# Substitutions in a nanobody against a Xanthomonas DNA-binding protein

The target is a DNA-binding protein from Xanthomonas: MSRKSQMQQFTPRSPQQARQWLEANGMTVSAFARQHGVDRSVVHDLLRGRSQGKYGESHKAAVALGLKAPPNSATQIPTAKSSKG

The starting nanobody, numbered sequentially along its chain: QVQLVESGGGLVQAGGSLRLSCAASGFTFNIVFMGWYRQAPGKQRELVAAIYVTGGTAYGDSVKGRFTISRGNAKNTVYLQMNSLSVEDTAVYYCARVSLTRTSGGSSELKYYWGQGTQVTVSS

Computed backbone of the complex, before any changes:
């Protein structure tokens, strides 16, 4: 059994790795922030390690940068269809 | 306008394999990750596998090394290879794409785009 790879559930990027990804893709912090509609300062603080990305816009930006995991379960499924049909 | 179409579901015997596909039609900027969630009757929709546009992957605990997520060359298609299936894998599998962008209210929000789901049924 070579199941060692099962430990690959989620490995969050470090802020340094996220910066390196932006560089490898030719994307500035400003461009990333503009593309995702977040304040540049929020992205900058995450990439410097000054923000933990716990709540609000900061958390959303952290997920986008790969610093935080996707939701593990959905308690509520978006049901826009349920409003009518 | 984004539509996600899952395919590849069906009936399979325990121990078997299936490959699910999810094709997107329409154009979506600002995708941050894509993947698969599943929902069995009476249970919450749970993460199966996700792939970030930045290249990282994540898997739910219940699929431990049996499933593999990948992207097609055209990046409009996401695949889920499911091996060693058991009856506990029976569920509706939903493709998801998740974007982050500014709303008309001025704040950024994660927006989930879901497919209609494809049934996977594993018989013993």
């Amino acid at each position: 059994m070579s199941r060692k790879s099962q430990m690959q559930q989620f490995t969050p990027r470090s802020p340094q790795q996220a910066r390196q990804w932006l560089e490898a893709n030719g994307m500035t912090v400003s461009a990333f922030a503009r593309q995702h509609g977040v304040d540049r300062s929020v992205v900058h603080d995450l990439l410097r390690g000054r923000s933990q990305g716990k709540y609000g816009e900061s958390h959303k930006a952290a997920v986008a940068l790969g610093l935080k995991a996707p939701p593990n379960s959905a308690t509520q499924i978006p049901t826009a269809k349920s409003s009518k049909g | 306008q984004v539509q996600l179409v899952e395919s590849g579901g069906g009936l399979v015997q325990a121990g078997g394999s299936l490959r699910l596909s999810c094709a997107a039609s329409g154009f979506t900027f600002n995708i941050v990750f894509m993947g698969w969630y599943r929902q069995a009757p009476g249970k919450q929709r749970e993460l199966v596998a996700a792939i970030y546009v930045t290249g990282g992957t994540a898997y739910g605990d219940s699929v431990k090394g049996r499933f593999t997520i990948s992207r097609g060359n055209a990046k409009n298609t996401v695949y889920l290879q499911m091996n060693s299936l058991s009856v506990e894998d029976t569920a509706v599998y939903y493709c998801a794409r998740v974007s982050l962008t500014r709303t008309s209210g001025g704040s950024s929000e994660l927006k989930y785009y879901w497919g209609q789901g494809t049934q996977v049924t594993v018989s013993s």

All structures and binding effects here are computed rather than measured.

## T54->V and S108->P

Q: Should the T54->V, S108->P mutant be expected to bind worse than the starting nanobody?

A: No, it is predicted to bind better. In CDR2, V54 keeps threonine's backbone hydrogen bond to target R13 and its contact with W21, and also reaches L65. In CDR3, P108 trades serine's hydrogen bonds to the target's H36 and G37 backbone for contact with V38 and E57. Both patches may suit compact nonpolar groups, though neither substitution is tested alone. This mutant becomes the template, the best design so far.

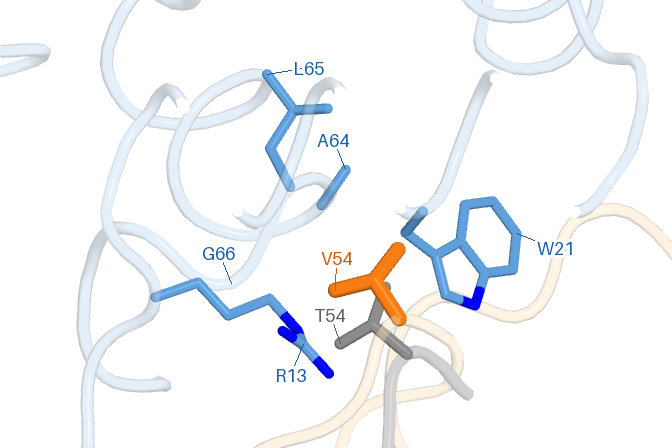
T54->V near target R13, W21 and L65, with the old side chain gray, the new one orange and target residues blue. The close-ups each come from a single predicted structure, whose polar contacts are dashed; the text counts only contacts that most of the models share.

## V32->I and L110->F

Q: Is the mutant with V32->I and L110->F predicted to gain or lose affinity?

A: It is predicted to gain. F110 retains leucine's contacts with target K60 and P71 and adds V63, suggesting that the broad ring fills this site better. In CDR1, I32 stays against target A64 but leaves H36. Either may contribute, and both enter the template.

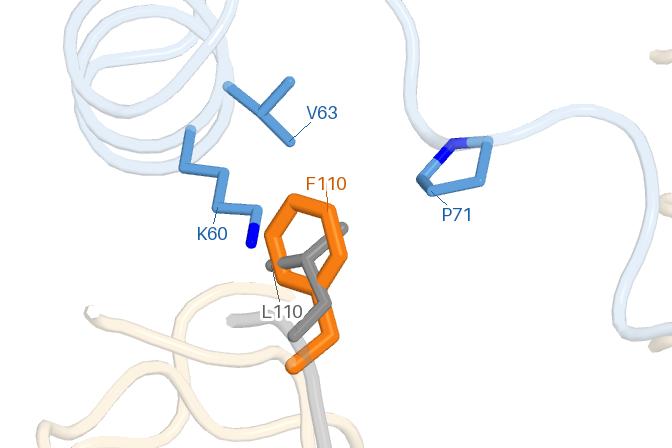
L110->F beside target K60, V63 and P71.

## L100->N and R102->K

Q: Are L100->N and R102->K together neutral for predicted binding?

A: No, they are predicted to be very detrimental. N100 forms hydrogen bonds with target H36 and K60, but replaces the nonpolar side chain that lay against them. K102 loses arginine's salt bridge to target E57 and its hydrogen bond to the G37 backbone, so positive charge alone may not suffice. The binder also shifts position, and the template stays.

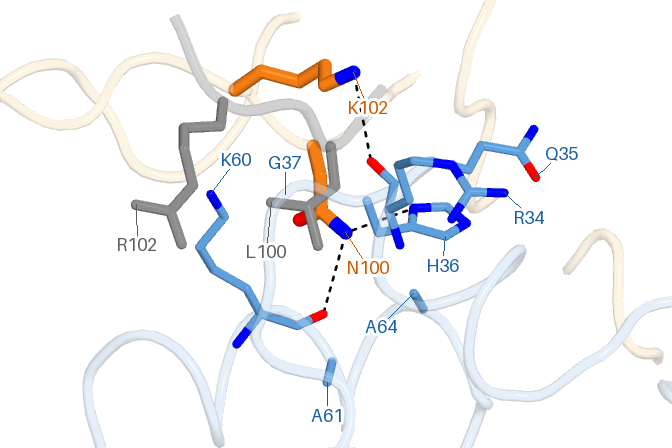
L100->N and R102->K near target H36, G37 and K60.

## Y59->Q, E109->N and F110->H

Q: What happens to modelled binding with Y59->Q, E109->N and F110->H?

A: Modelled binding deteriorates. H110 hydrogen-bonds to the target's K60 backbone but loses P71, perhaps because a smaller, polar ring covers proline poorly. Q59 still meets target Q9, and N109 rests against K60. Binder R102 also loses its salt bridge. None is kept.

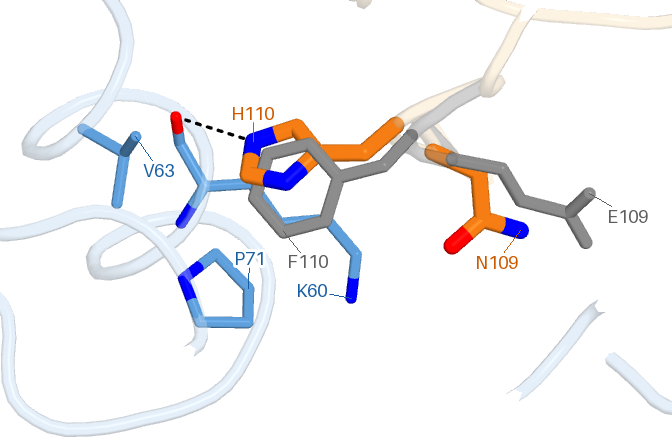
F110->H and E109->N with target K60, V63 and P71.

## F33->Y, V54->F and P108->Y

Q: True or false: combining F33->Y, V54->F and P108->Y strengthens predicted binding.

A: False; predicted binding weakens. Y33 keeps target P70 but loses V63 and P71, while F54 exchanges target L65 for G66. Y108 gains hydrogen bonds to target D39, yet binder Y37 and L100 lose their own hydrogen bonds. The added bulk may unsettle the surrounding fit, and the template is unchanged.

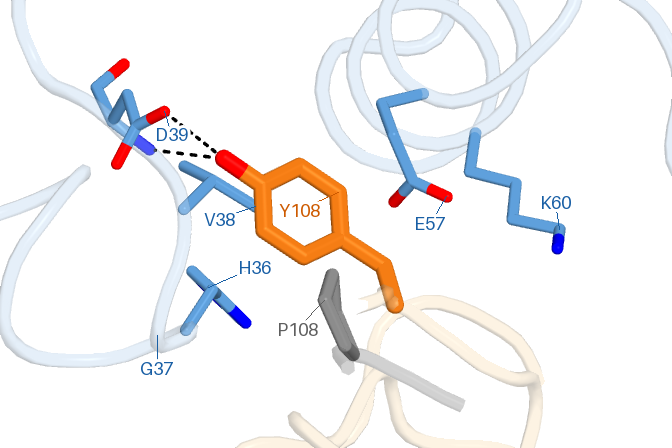
P108->Y among target V38, D39, E57 and K60.

## F33->A and T101->A

Q: Should F33->A with T101->A be expected to bind worse than the template?

A: Yes, far worse by prediction, so neither is kept. A33 loses the ring's contacts with target V63, P70 and P71. The binder shifts, and its framework residues Y37 and L47 lose hydrogen bonds to the same target loop. Binder T101 only grazes the target in the template, making the missing ring the likelier cause.

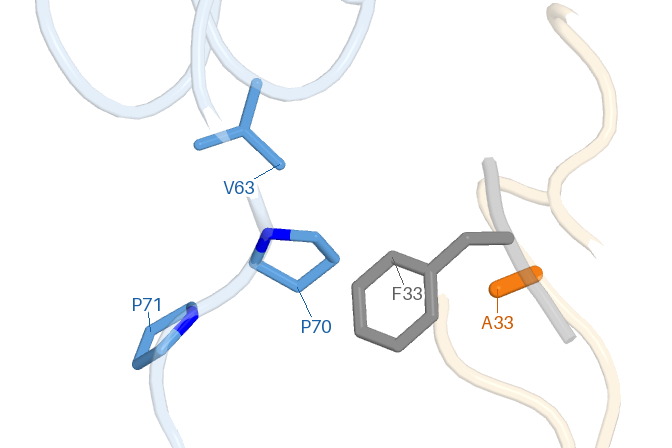
F33->A opposite target V63, P70 and P71.

## I31->E, G56->L and T101->S

Q: Is a gain or loss of affinity expected from I31->E, G56->L and T101->S?

A: Neither; predicted affinity holds, and the template stays. L56 reaches target F10, R13 and G66, while binder E31 and S101 remain peripheral. Losses may offset the new packing, as binder F33 leaves target V63 and binder V54 leaves L65.

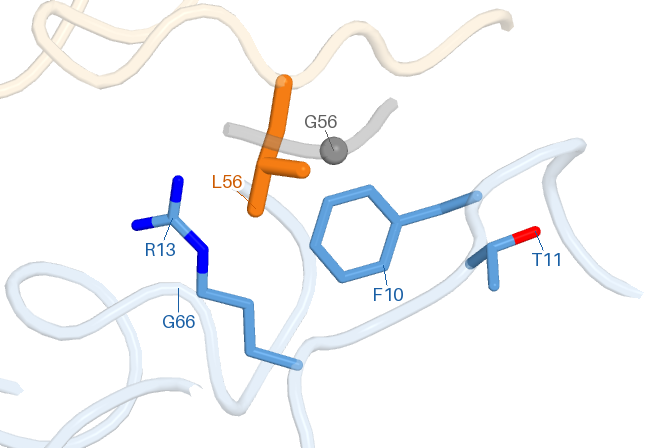
G56->L beside target F10, R13 and G66.

## I32->W, A58->Y and P108->I

Q: Is the combination of I32->W, A58->Y and P108->I neutral for computed binding?

A: No, it is computed to be highly detrimental and is dropped. The mutant cannot be placed reliably on the target. In the template, I32 meets target A64, A58 meets F10 and P70, and P108 meets V38 and E57. Larger side chains may crowd these sites, but no single one can be blamed.

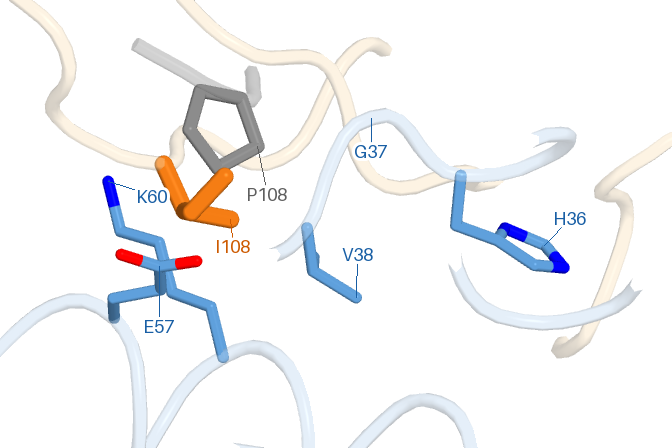
P108->I with target V38, E57 and K60.

## V54->T and F110->L

Q: How does predicted binding respond to V54->T and F110->L?

A: Predicted binding falls sharply. Both restore starting residues: polar T54 loses target L65, and L110 has no lasting contact where phenylalanine meets target K60, V63 and P71. This supports valine and phenylalanine as a pair without separating their effects, and the template retains them.

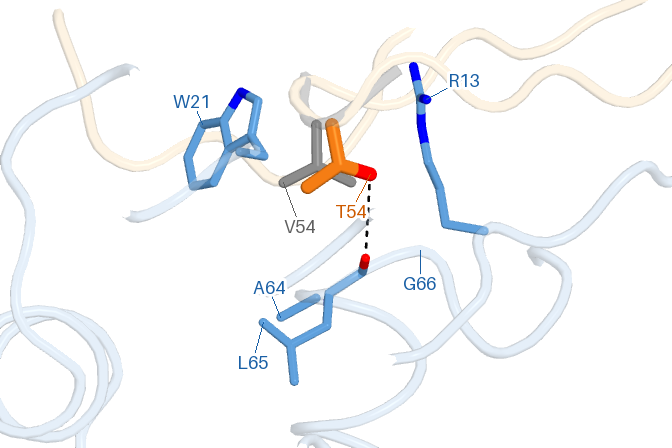
V54->T near target R13, W21 and L65.

## I32->L and F33->Y

Q: True or false: I32->L with F33->Y improves modelled binding.

A: False; modelled binding gets weaker. L32 touches target H36 as well as A64, but Y33 again gives up target V63 and P71. Binder Y52 and V54 lose target V63 and L65, respectively, so thinner nonpolar packing may be responsible. The template stays.

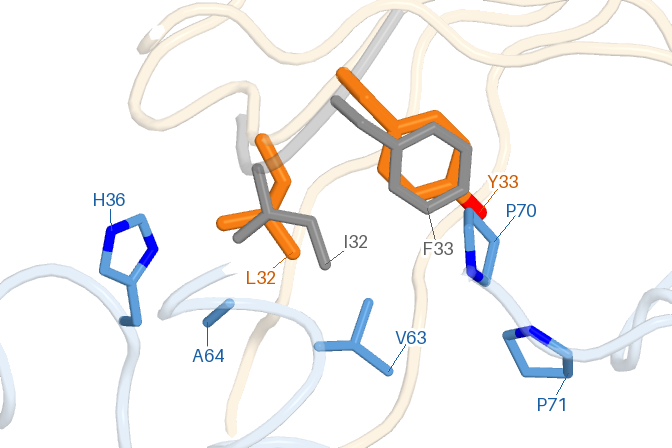
F33->Y and I32->L with target H36, V63, A64 and P70.

## I32->F, A58->V and L100->Q

Q: Is the I32->F, A58->V, L100->Q mutant expected to bind worse than the template?

A: Yes, it is predicted to bind far worse and is dropped. No dependable complex emerges, so the new contacts are unknown. Crowding at binder positions 32 and 58 is plausible, as is a poor fit for polar glutamine where leucine lies against target H36 and K60.

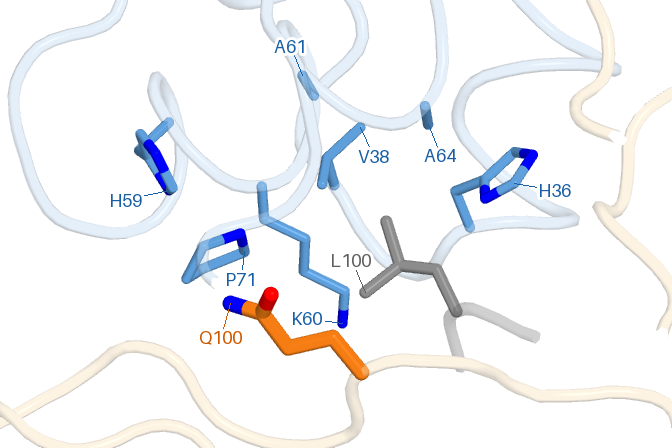
L100->Q with target H36, K60 and A64.

## I31->V, F33->Y and S104->P

Q: Do I31->V, F33->Y and S104->P raise or lower predicted affinity?

A: They raise predicted affinity, and all three join the template. The contacts do not explain why. V31 only brushes target H36, P104 makes no lasting contact, and Y33 keeps target P70 while losing V63 and P71. Proline might stiffen CDR3 usefully, but that is conjecture. Since F33->Y also appears in losing mutants, its own value is uncertain.

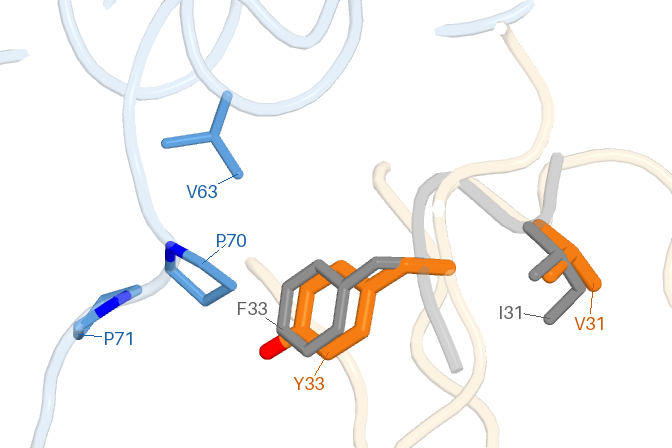
F33->Y and I31->V with target V63, P70 and P71.

## Y52->N and G56->A

Q: Is Y52->N with G56->A a neutral change for modelled binding?

A: No, it is modelled as detrimental. N52 hydrogen-bonds to the target backbone at V63 and A64, but loses tyrosine's packing against V63 and P70 and its bond to K68. A56 adds contact with target F10, P12 and G66, apparently too little to replace the ring. Neither is kept.

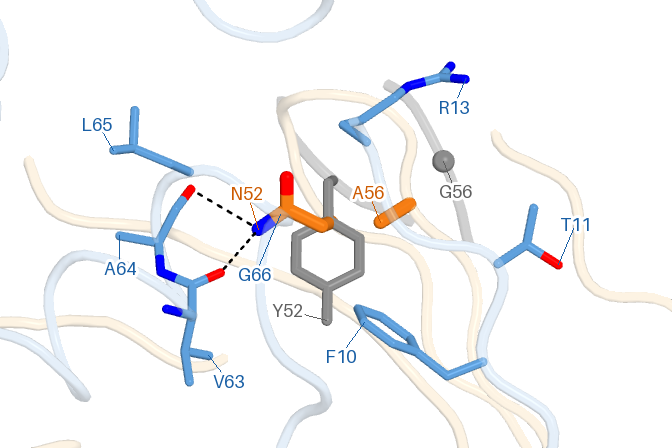
Y52->N and G56->A near target F10, V63, A64 and G66.

## I32->R and Y112->F

Q: What happens to computed binding when the binder carries I32->R and Y112->F?

A: Computed binding deteriorates greatly. R32 adds target H36 and a hydrogen bond to the A64 backbone, but burying a charge in isoleucine's place may be costly. F112 loses tyrosine's contacts with target A74 and Q76 and only skims P71. Either could account for the drop, and the template stays.

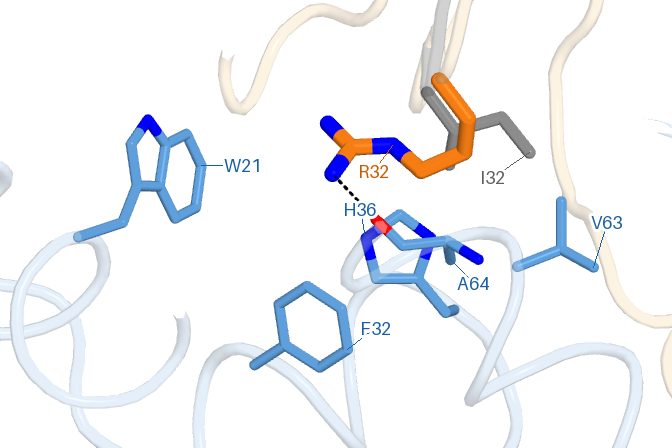
I32->R beside target H36, V63 and A64.

## F29->Y and F110->Q

Q: True or false: F29->Y with F110->Q strengthens predicted binding.

A: False; predicted binding weakens, so neither is kept. Y29 loses phenylalanine's contact with target Q35. Q110 retains target K60 but loses V63 and P71, again suggesting that this patch prefers a nonpolar ring.

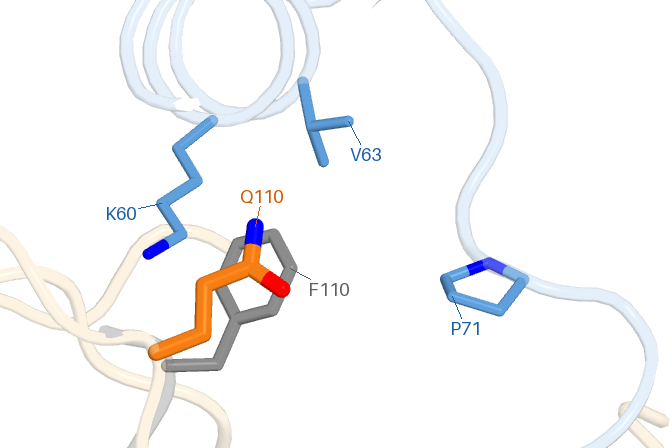
F110->Q with target K60, V63 and P71.

## N30->L, G55->E and R102->T

Q: Should the N30->L, G55->E, R102->T mutant be expected to bind worse than the template?

A: Yes, it is predicted to bind worse. Short, uncharged T102 loses the salt bridge to target E57 and the hydrogen bond to G37. E55 touches target W21 but gives up glycine's backbone bond to R13. These polar losses may outweigh L30's added contact with target H36. The template stays.

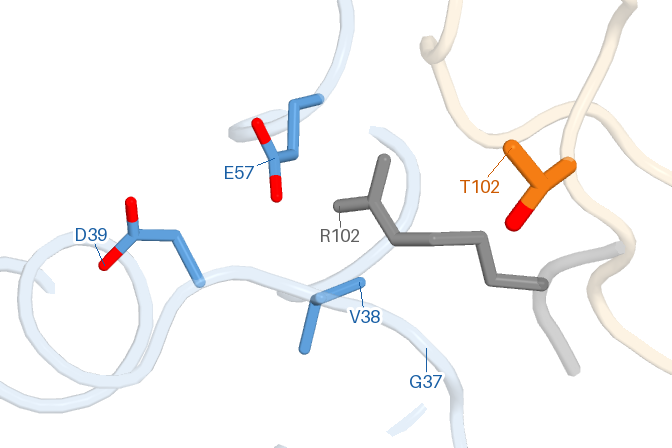
R102->T near target G37, D39 and E57.

## Y52->V and F110->K

Q: Is the mutant with Y52->V and F110->K expected to gain or lose affinity?

A: It is expected to lose heavily and is dropped. Its placement is too uncertain to assign contacts. In the template, both rings meet target V63, with Y52 also covering P70 and F110 covering P71. Replacing both probably removes much of the nonpolar interface.

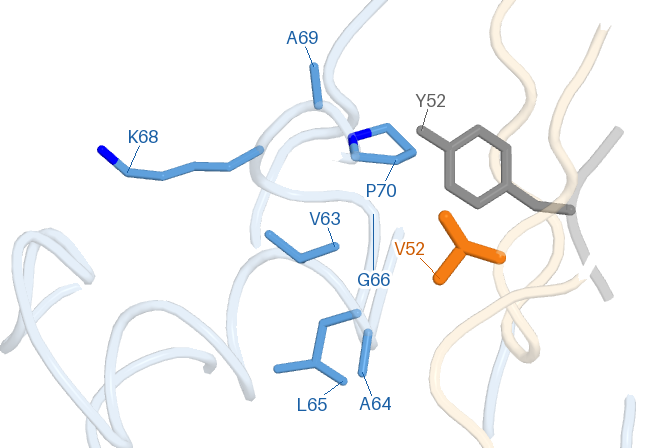
Y52->V with target V63, G66, K68 and P70.

## A58->L and L100->H

Q: Are A58->L and L100->H neutral as far as predicted binding goes?

A: No, they are predicted to be severely detrimental, with no trustworthy bound arrangement. Leucine may overfill alanine's space beside target F10, and histidine may suit the surface of target H36 and K60 less well than leucine does. Neither is kept.

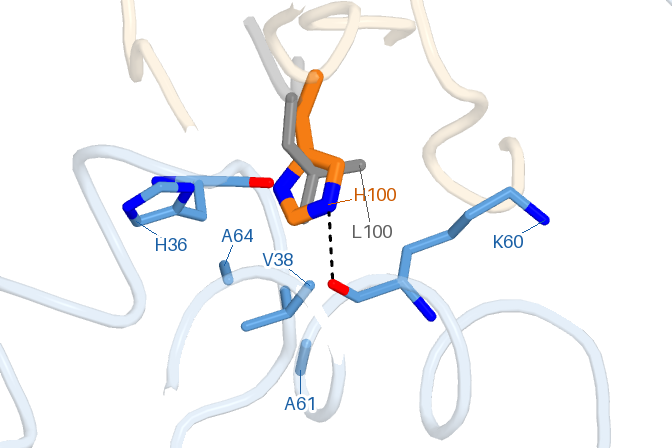
L100->H with target H36, V38 and K60.

## V54->F and P108->Y

Q: What happens to modelled binding with V54->F and P108->Y, now that the template carries Y33?

A: Modelled binding deteriorates, so this pair is unfavorable even with position 33 held constant. F54 loses target L65 while reaching R13 and G66, and Y108 adds hydrogen bonds to target D39 and E57. However, binder Y52 loses target V63, and binder G55 loses its bond to R13. The large rings may disturb their neighbors, and the template stays.

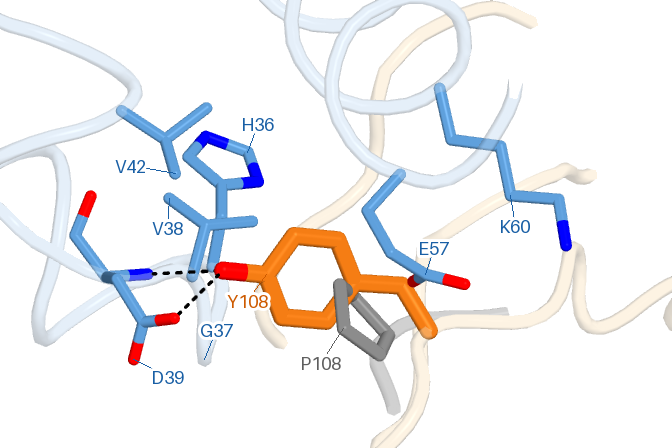
P108->Y beside target V38, D39, E57 and K60.

## The resulting design and what the target wants

The best design overall carries I31->V, V32->I, F33->Y, T54->V, S104->P, S108->P and L110->F: QVQLVESGGGLVQAGGSLRLSCAASGFTFNVIYMGWYRQAPGKQRELVAAIYVVGGTAYGDSVKGRFTISRGNAKNTVYLQMNSLSVEDTAVYYCARVSLTRTPGGSPEFKYYWGQGTQVTVSS

It is predicted to bind far better than the starting nanobody, with moderate confidence in the modelled interface.

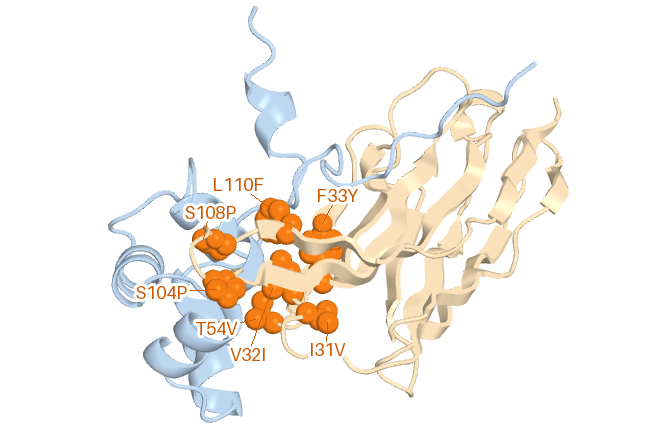
The final complex, with the target pale blue, the binder pale orange and side chains that differ from the start as orange spheres.

Because substitutions come in groups, preferences at single positions are inferences. The predictions favor aromatic rings at binder positions 33, 52 and 110, covering the target's V63, P70 and P71: phenylalanine or tyrosine at 33, tyrosine at 52 and phenylalanine at 110. Around them, they favor modest nonpolar side chains, with I32 against target A64, V54 against W21 and L65, L100 against H36 and K60, and P108 against V38 and E57. Binder position 58 appears best left small beside target F10, while arginine at 102 links to target G37 and E57.

The predictions argue against removing those rings, adding bulk at binder positions 32, 54, 58 or 108, and placing polar side chains at 100 or 110. Mutants that gain hydrogen bonds while giving up nonpolar packing tend to fare worse.